The starting design is a 65-residue minibinder aimed at an SDR family oxidoreductase from Limosilactobacillus.

Target sequence: MQHRLHQFRGGLTGVINQADYYASKSGIIGLTRALALEFAKQGVRVNAIAPGMIMTDMLRGVNQDELNALAATIPEDFIGDVKDIAGALGYILTAGYLTGQVISPNGGFVLS

Starting binder: MTNEEMAERLRKALGIPVQVIDGEKGRALVYLPRPKELSEENRRALREIVAERRKEQPVTLNLIP

Co-folded model of the target and the binder:
Amino acid sequence: MQHRLHQFRGGLTGVINQADYYASKSGIIGLTRALALEFAKQGVRVNAIAPGMIMTDMLRGVNQDELNALAATIPEDFIGDVKDIAGALGYILTAGYLTGQVISPNGGFVLS
Amino acid sequence: MTNEEMAERLRKALGIPVQVIDGEKGRALVYLPRPKELSEENRRALREIVAERRKEQPVTLNLIP
């Protein structure tokens, strides 16, 4: 993780970069859609959440220059918090007309 | 069936660490973390287990990459 954060420094992509994030999200998009269609007539909603960069204890140990460089790769210019994930999950779990969707609380890190 | 019974059946059928918890208004919330590629047999088992639970209460599935 820490080594990959350093590799992340000069840009948006790497294993934790835009390309890797998009690849992970793209893989779950297809499965989410297929399951949502299979379950729709039963009244079972199927969604996914694909968080972006989230401030964890692991990241809090990274030096400030590296954290600033990481945040700069995010259009909203800050690293997200667990509360941002909890809010999105709460919406997904209660939104009765939402199925087959991937919700990405990622500060604009990857748009797709 | 109970949340833990459902979770265990899904874990065996799918090979992933499924969790099932109570949601509001009696809803069963099923979390599927890092779902690997699911074979047709796996998807069929998922449909059957969810359909059985749905007879008792509403169910919502949430995938987590």

The binder's third strand pairs with a target strand, with binder L61 and L63 making backbone hydrogen bonds to target R45, N47 and I49. Its second helix covers target L35 and F39 and forms salt bridges to target E38, while its second strand reaches target L89 and L93.

All structures and outcomes here are model predictions, so experiments could show something different. Each candidate adds mutations to the working design, the best binder so far.

## Candidate 1: larger aromatics

What does L38I/R47Y/R54W/I64W do? Binder L38 rests on target L31, R47 contacts target E38 and F39, and R54 hydrogen-bonds to the backbone of target Q42. Binder I64 only grazes the target.

Result: Predicted binding is weaker, with no reliable pose. Losing both arginines' polar interactions may contribute.

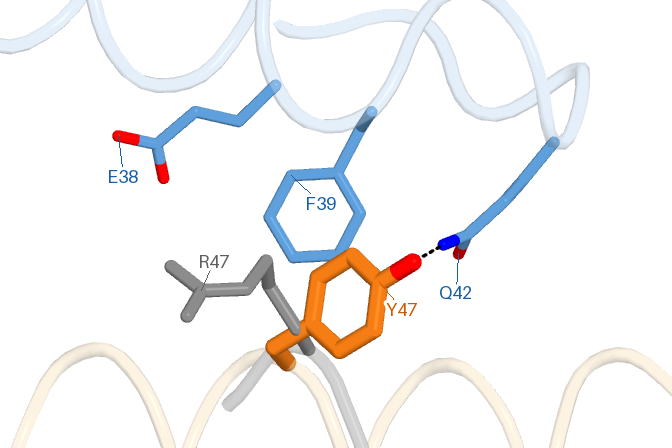
R47Y near target E38, F39 and Q42, with the old side chain gray, the new one orange and target residues blue. Dashes in these pictures mark polar contacts in a single prediction; the text follows the consensus of the predictions, so the two can differ.

## Candidate 2: a ring at 63

How does Y31E/R43A/N62H/L63F fare? Binder Y31 touches target L89, R43 pairs with target E38, and N62 skims target N47. Binder L63 nestles among target I28, L31, T32, L35 and A48.

Result: It is far inferior by the score, and its placement is uncertain. Phenylalanine may fit the leucine's site poorly, but a salt bridge also goes and a charge arrives at a hydrophobic contact.

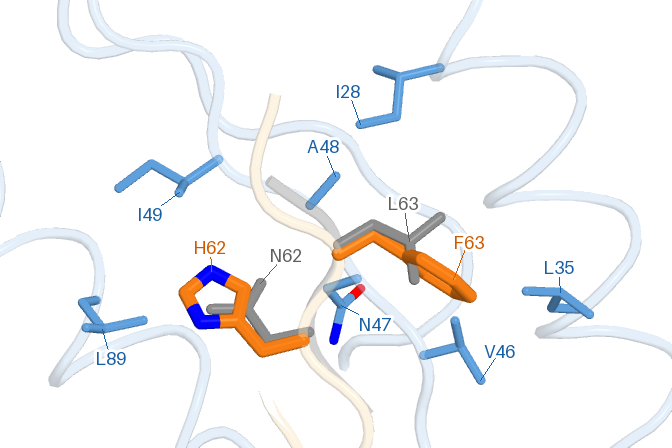
L63F/N62H overlaid on the earlier pose, near target I28, L35 and N47.

## Candidate 3: moving a proline

What about P33I/E37P? Neither binder position has a lasting target contact.

Result: Predicted binding is much weaker, and no dependable pose emerges. Lost contacts cannot explain this, though moving a proline could reshape the loop between strand and helix.

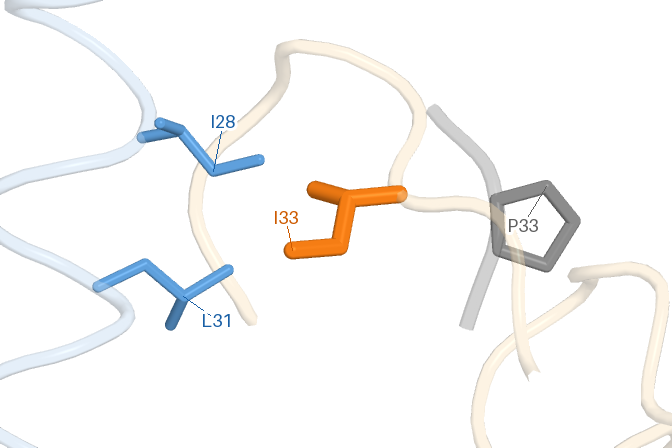
P33I overlaid on the earlier pose, near target I28 and L31.

## Candidate 4: the pairing strand

Where does R27F/L61V/N62H/I64S lead? Binder L61 lies against target F39, V44 and V46, while the other three positions touch the target lightly.

Result: The candidate is much inferior by the score, without a settled pose. Valine may be too short to fill the leucine's place, though its effect is not isolated.

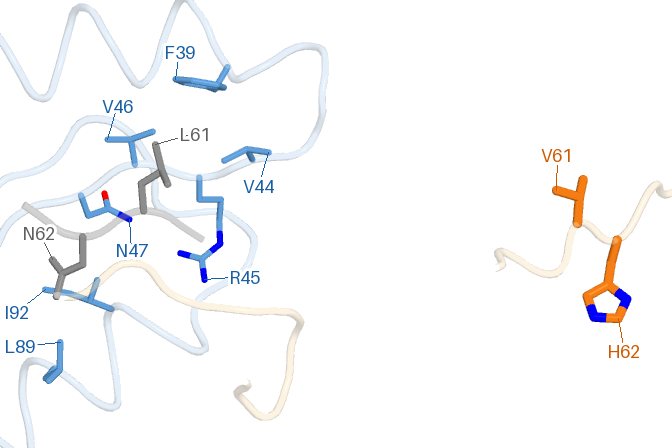
L61V/N62H overlaid on the earlier pose, near target F39, V46 and N47.

## Candidate 5: resizing leucines

What follows from L38W/L46Y/A51S/L63A? Binder L38, L46 and L63 cover the target helix bearing L31, L35 and F39. Binder A51 brushes target Q42.

Result: Predicted binding is weaker, and the model cannot place the binder confidently. Alanine probably leaves a gap, while the aromatics may crowd the helix.

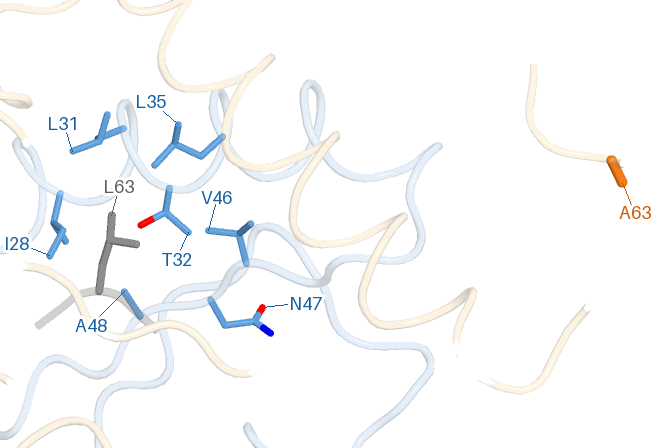
L63A overlaid on the earlier pose, near target I28, L31 and L35.

## Candidate 6: strands one and two

What happens with Q19E/P33I? Neither binder residue touches the target consistently.

Result: Predicted binding is much stronger, and this becomes the working design. Binder I33 now meets target F8, E19 has no persistent contact, and V50 loses touch with target V44. Isoleucine against an aromatic ring is a plausible gain, but P33I also appears in candidate 3, so its partner mutation matters.

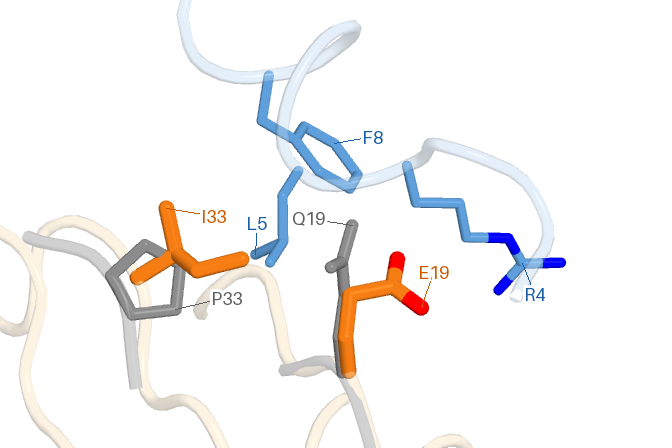
Q19E/P33I near target R4, L5 and F8, with the old binder overlaid on the new pose.

## Candidate 7: peripheral charges

How does E4Q/E19K/I21Y/R34V compare? Binder R34 brushes target F8 and R9, and the others make no regular contact.

Result: By the score it is far inferior, with no trustworthy pose. Reversing the charge at binder position 19 could matter, but the contacts offer little explanation.

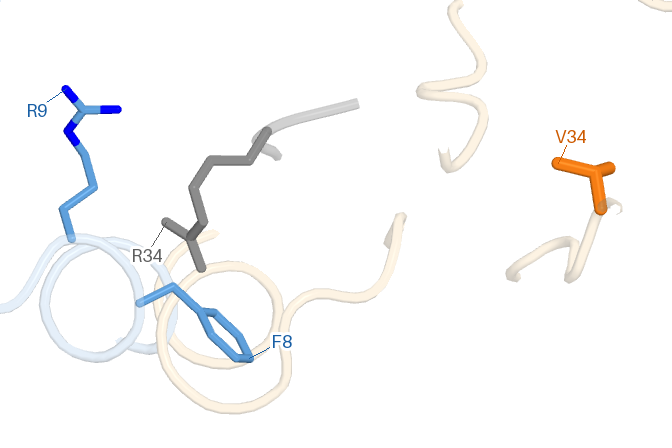
R34V overlaid on the earlier pose, near target F8 and R9.

## Candidate 8: conservative swaps

What does Y31F/K36R bring? In the working design, binder Y31 only skims target L89 and L93, and K36 grazes target L31.

Result: Predicted binding is much weaker, and the pose is unresolved. Such light contacts do not account for the drop, since one mutation merely removes a hydroxyl and the other keeps its charge.

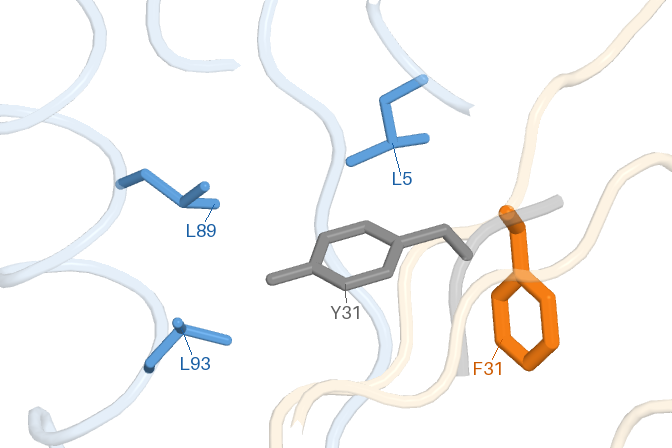
Y31F overlaid on the earlier pose, near target L5, L89 and L93.

## Candidate 9: a helix proline

And Y31F/E40P? Binder Y31 lightly touches target L89 and L93, while E40, in the second helix, has no stable contact.

Result: This pair is far inferior by the score. The binder shifts, neither new residue holds onto the target, and binder P65 leaves target A50. Proline may alter the start of the helix, though the cause is uncertain.

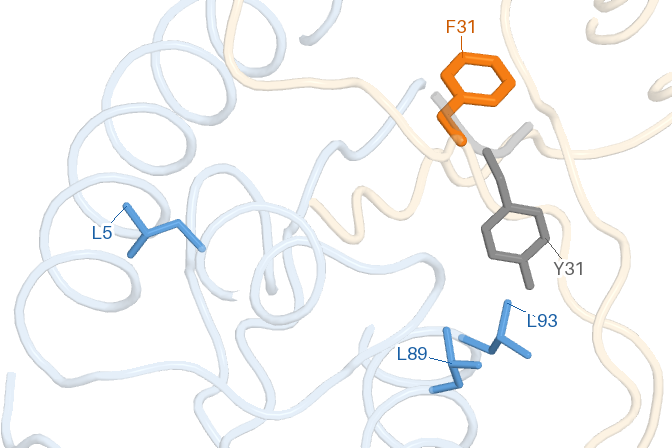
Y31F near target L5, L89 and L93.

## Candidate 10: helix and strand rings

What comes of R11Q/R34M/L46Y/I64F? Binder L46 sits on target L35 and F39. Binder R34 and I64 make glancing contacts, and R11 has no steady one.

Result: Predicted binding is far weaker, with no convincing pose. As in candidate 5, tyrosine may be too bulky or polar for position 46, but it is never tested alone.

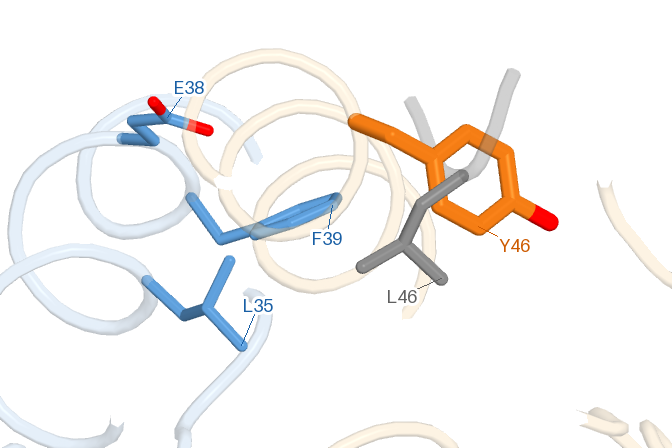
L46Y overlaid on the earlier pose, near target L35, E38 and F39.

## Candidate 11: either side of L63

How do N62E/I64V affect things? Binder N62 grazes target N47, I92 and L93, and I64 grazes target I28 and I49.

Result: The design is much inferior by the score and cannot be placed reliably. A negative charge beside hydrophobic target residues may be costly, as may the shorter side chain at 64.

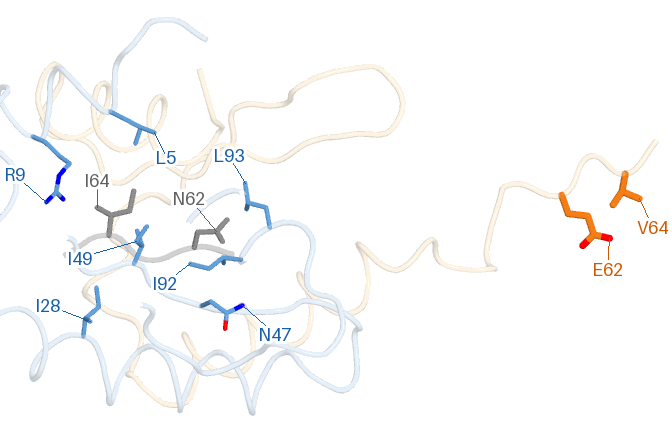
I64V/N62E overlaid on the earlier pose, near target N47, I49 and I92.

## Candidate 12: alanine at 61

What does E4Q/E19Y/T60N/L61A change? Binder L61 fills the space by target F39, V44 and V46, and T60 skims target V44, R45 and L93. Binder E4 and E19 lack lasting contacts.

Result: Predicted binding is much weaker, and the pose is uncertain. Alanine can still pair through its backbone, so lost side-chain packing is a likely contributor.

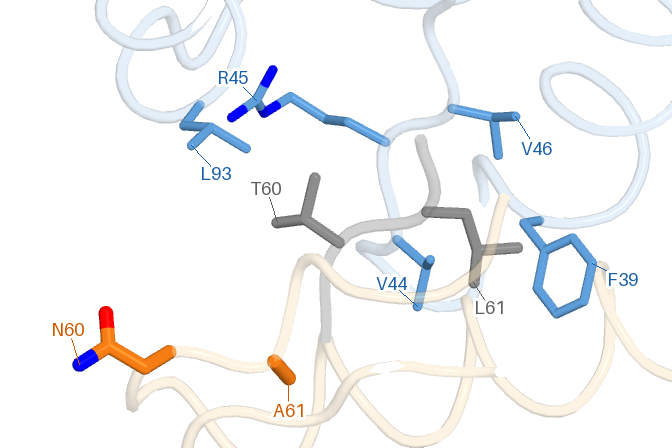
L61A/T60N overlaid on the earlier pose, near target F39, V44 and V46.

## Candidate 13: tryptophan at 50

What about L32V/V50W? Binder L32 brushes target L35, and V50 leans on target F39.

Result: It proves far inferior by the score, with no clear binding position. Tryptophan may need more room than the helix has against target F39.

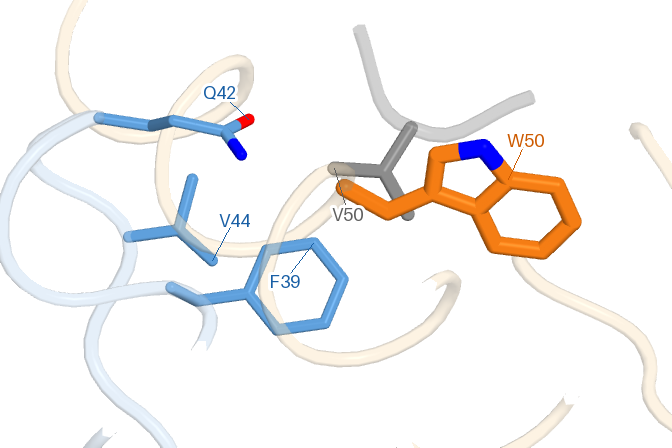
V50W overlaid on the earlier pose, near target F39, Q42 and V44.

## Candidate 14: relocating charge

How does P35D/R47M perform? Binder P35 rests on target I28 and L31, while R47 pairs with target E38 and lies along target F39.

Result: Predicted binding is far weaker, and no firm pose appears. Aspartate probably suits that hydrophobic patch poorly, and methionine, like the earlier tyrosine, cannot form the salt bridge.

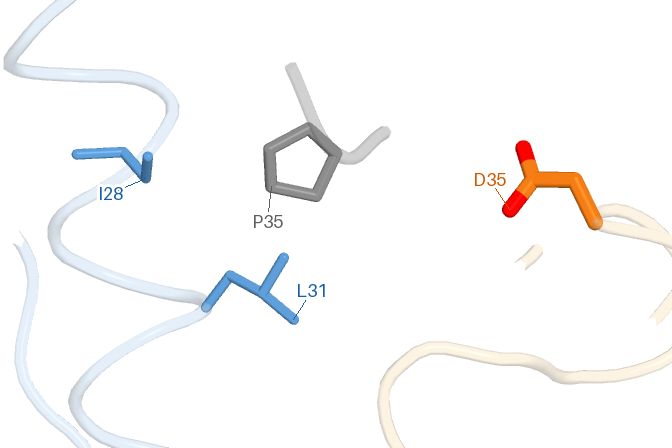
P35D overlaid on the earlier pose, near target I28 and L31.

## Candidate 15: tryptophan at 61

What does R27I/L61W do? Binder R27 just reaches target L93, and L61 contacts target F39, V44 and V46.

Result: The candidate is much inferior by the score, without a dependable pose. Smaller and larger replacements both accompany losses, suggesting a leucine-sized site, although each comes with other mutations.

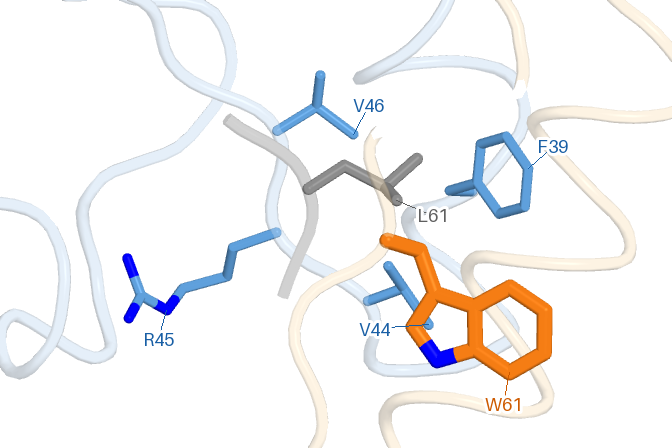
L61W overlaid on the earlier pose, near target F39, V44 and V46.

## Candidate 16: glycine and proline

What happens with E24G/Y31F/K36R/E37P? Binder E24 grazes target T94, Y31 skims target L89 and L93, and K36 brushes target L31. Binder E37 has no steady contact.

Result: Predicted binding is stronger, and all four mutations join the working design. Binder F31 settles against target F8 and L89, G24 grazes target R4, R36 still brushes target L31, and P37 stays clear. Elsewhere, binder E19 gains target F8, R27 gains target L93, and V50 regains target V44 as V59 loses it.

Candidate 8 differs only in lacking E24G/E37P, so one or both turn a loss into a gain. They may adjust the backbone so that the phenylalanine can seat.

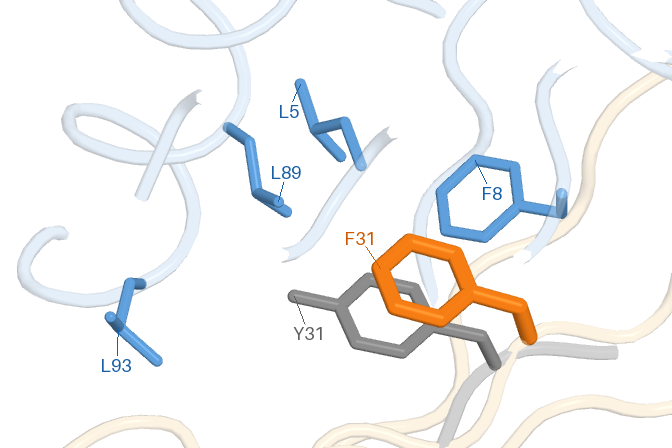
Y31F near target L5, F8, L89 and L93.

## What this target wants

The best design is candidate 16, carrying Q19E/E24G/Y31F/P33I/K36R/E37P. Its interface is confidently modelled, and its predicted binding is much stronger than the starting design's.

Final binder: MTNEEMAERLRKALGIPVEVIDGGKGRALVFLIRPRPLSEENRRALREIVAERRKEQPVTLNLIP

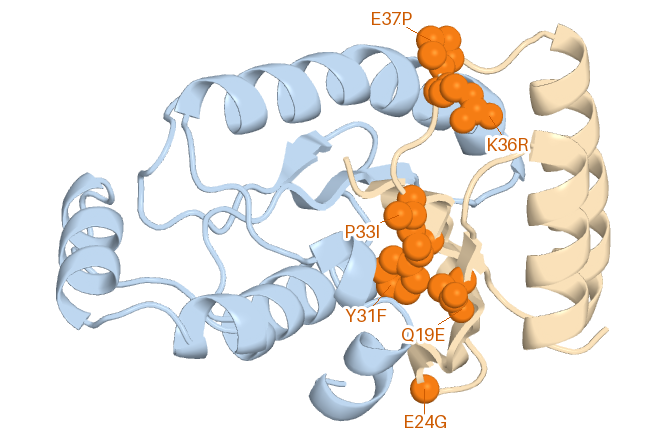
The final complex, with the target pale blue, the binder pale orange and side chains that differ from the start as orange spheres.

The predictions favor a paired strand with leucines at binder positions 61 and 63, the first against target F39 and V46, the second among target I28, L31, T32, L35 and A48. Modest hydrophobic side chains at binder P35, L38, L46, V50 and P65 cover the neighboring surface, and arginines at 43 and 47 complement target E38.

Beyond that core, the favored design places binder F31 against target F8 and L89, with binder I21 and D22 reaching target R4. These gains come in combinations: Y31F, P33I and E37P each also appear in losing candidates.

The predictions argue against resizing the core leucines, crowding target F39 with large aromatics, removing the arginines that pair with target E38, or putting acidic side chains at binder 31, 35 or 62. Each warning rests on grouped mutations, so the blame on any one remains an inference.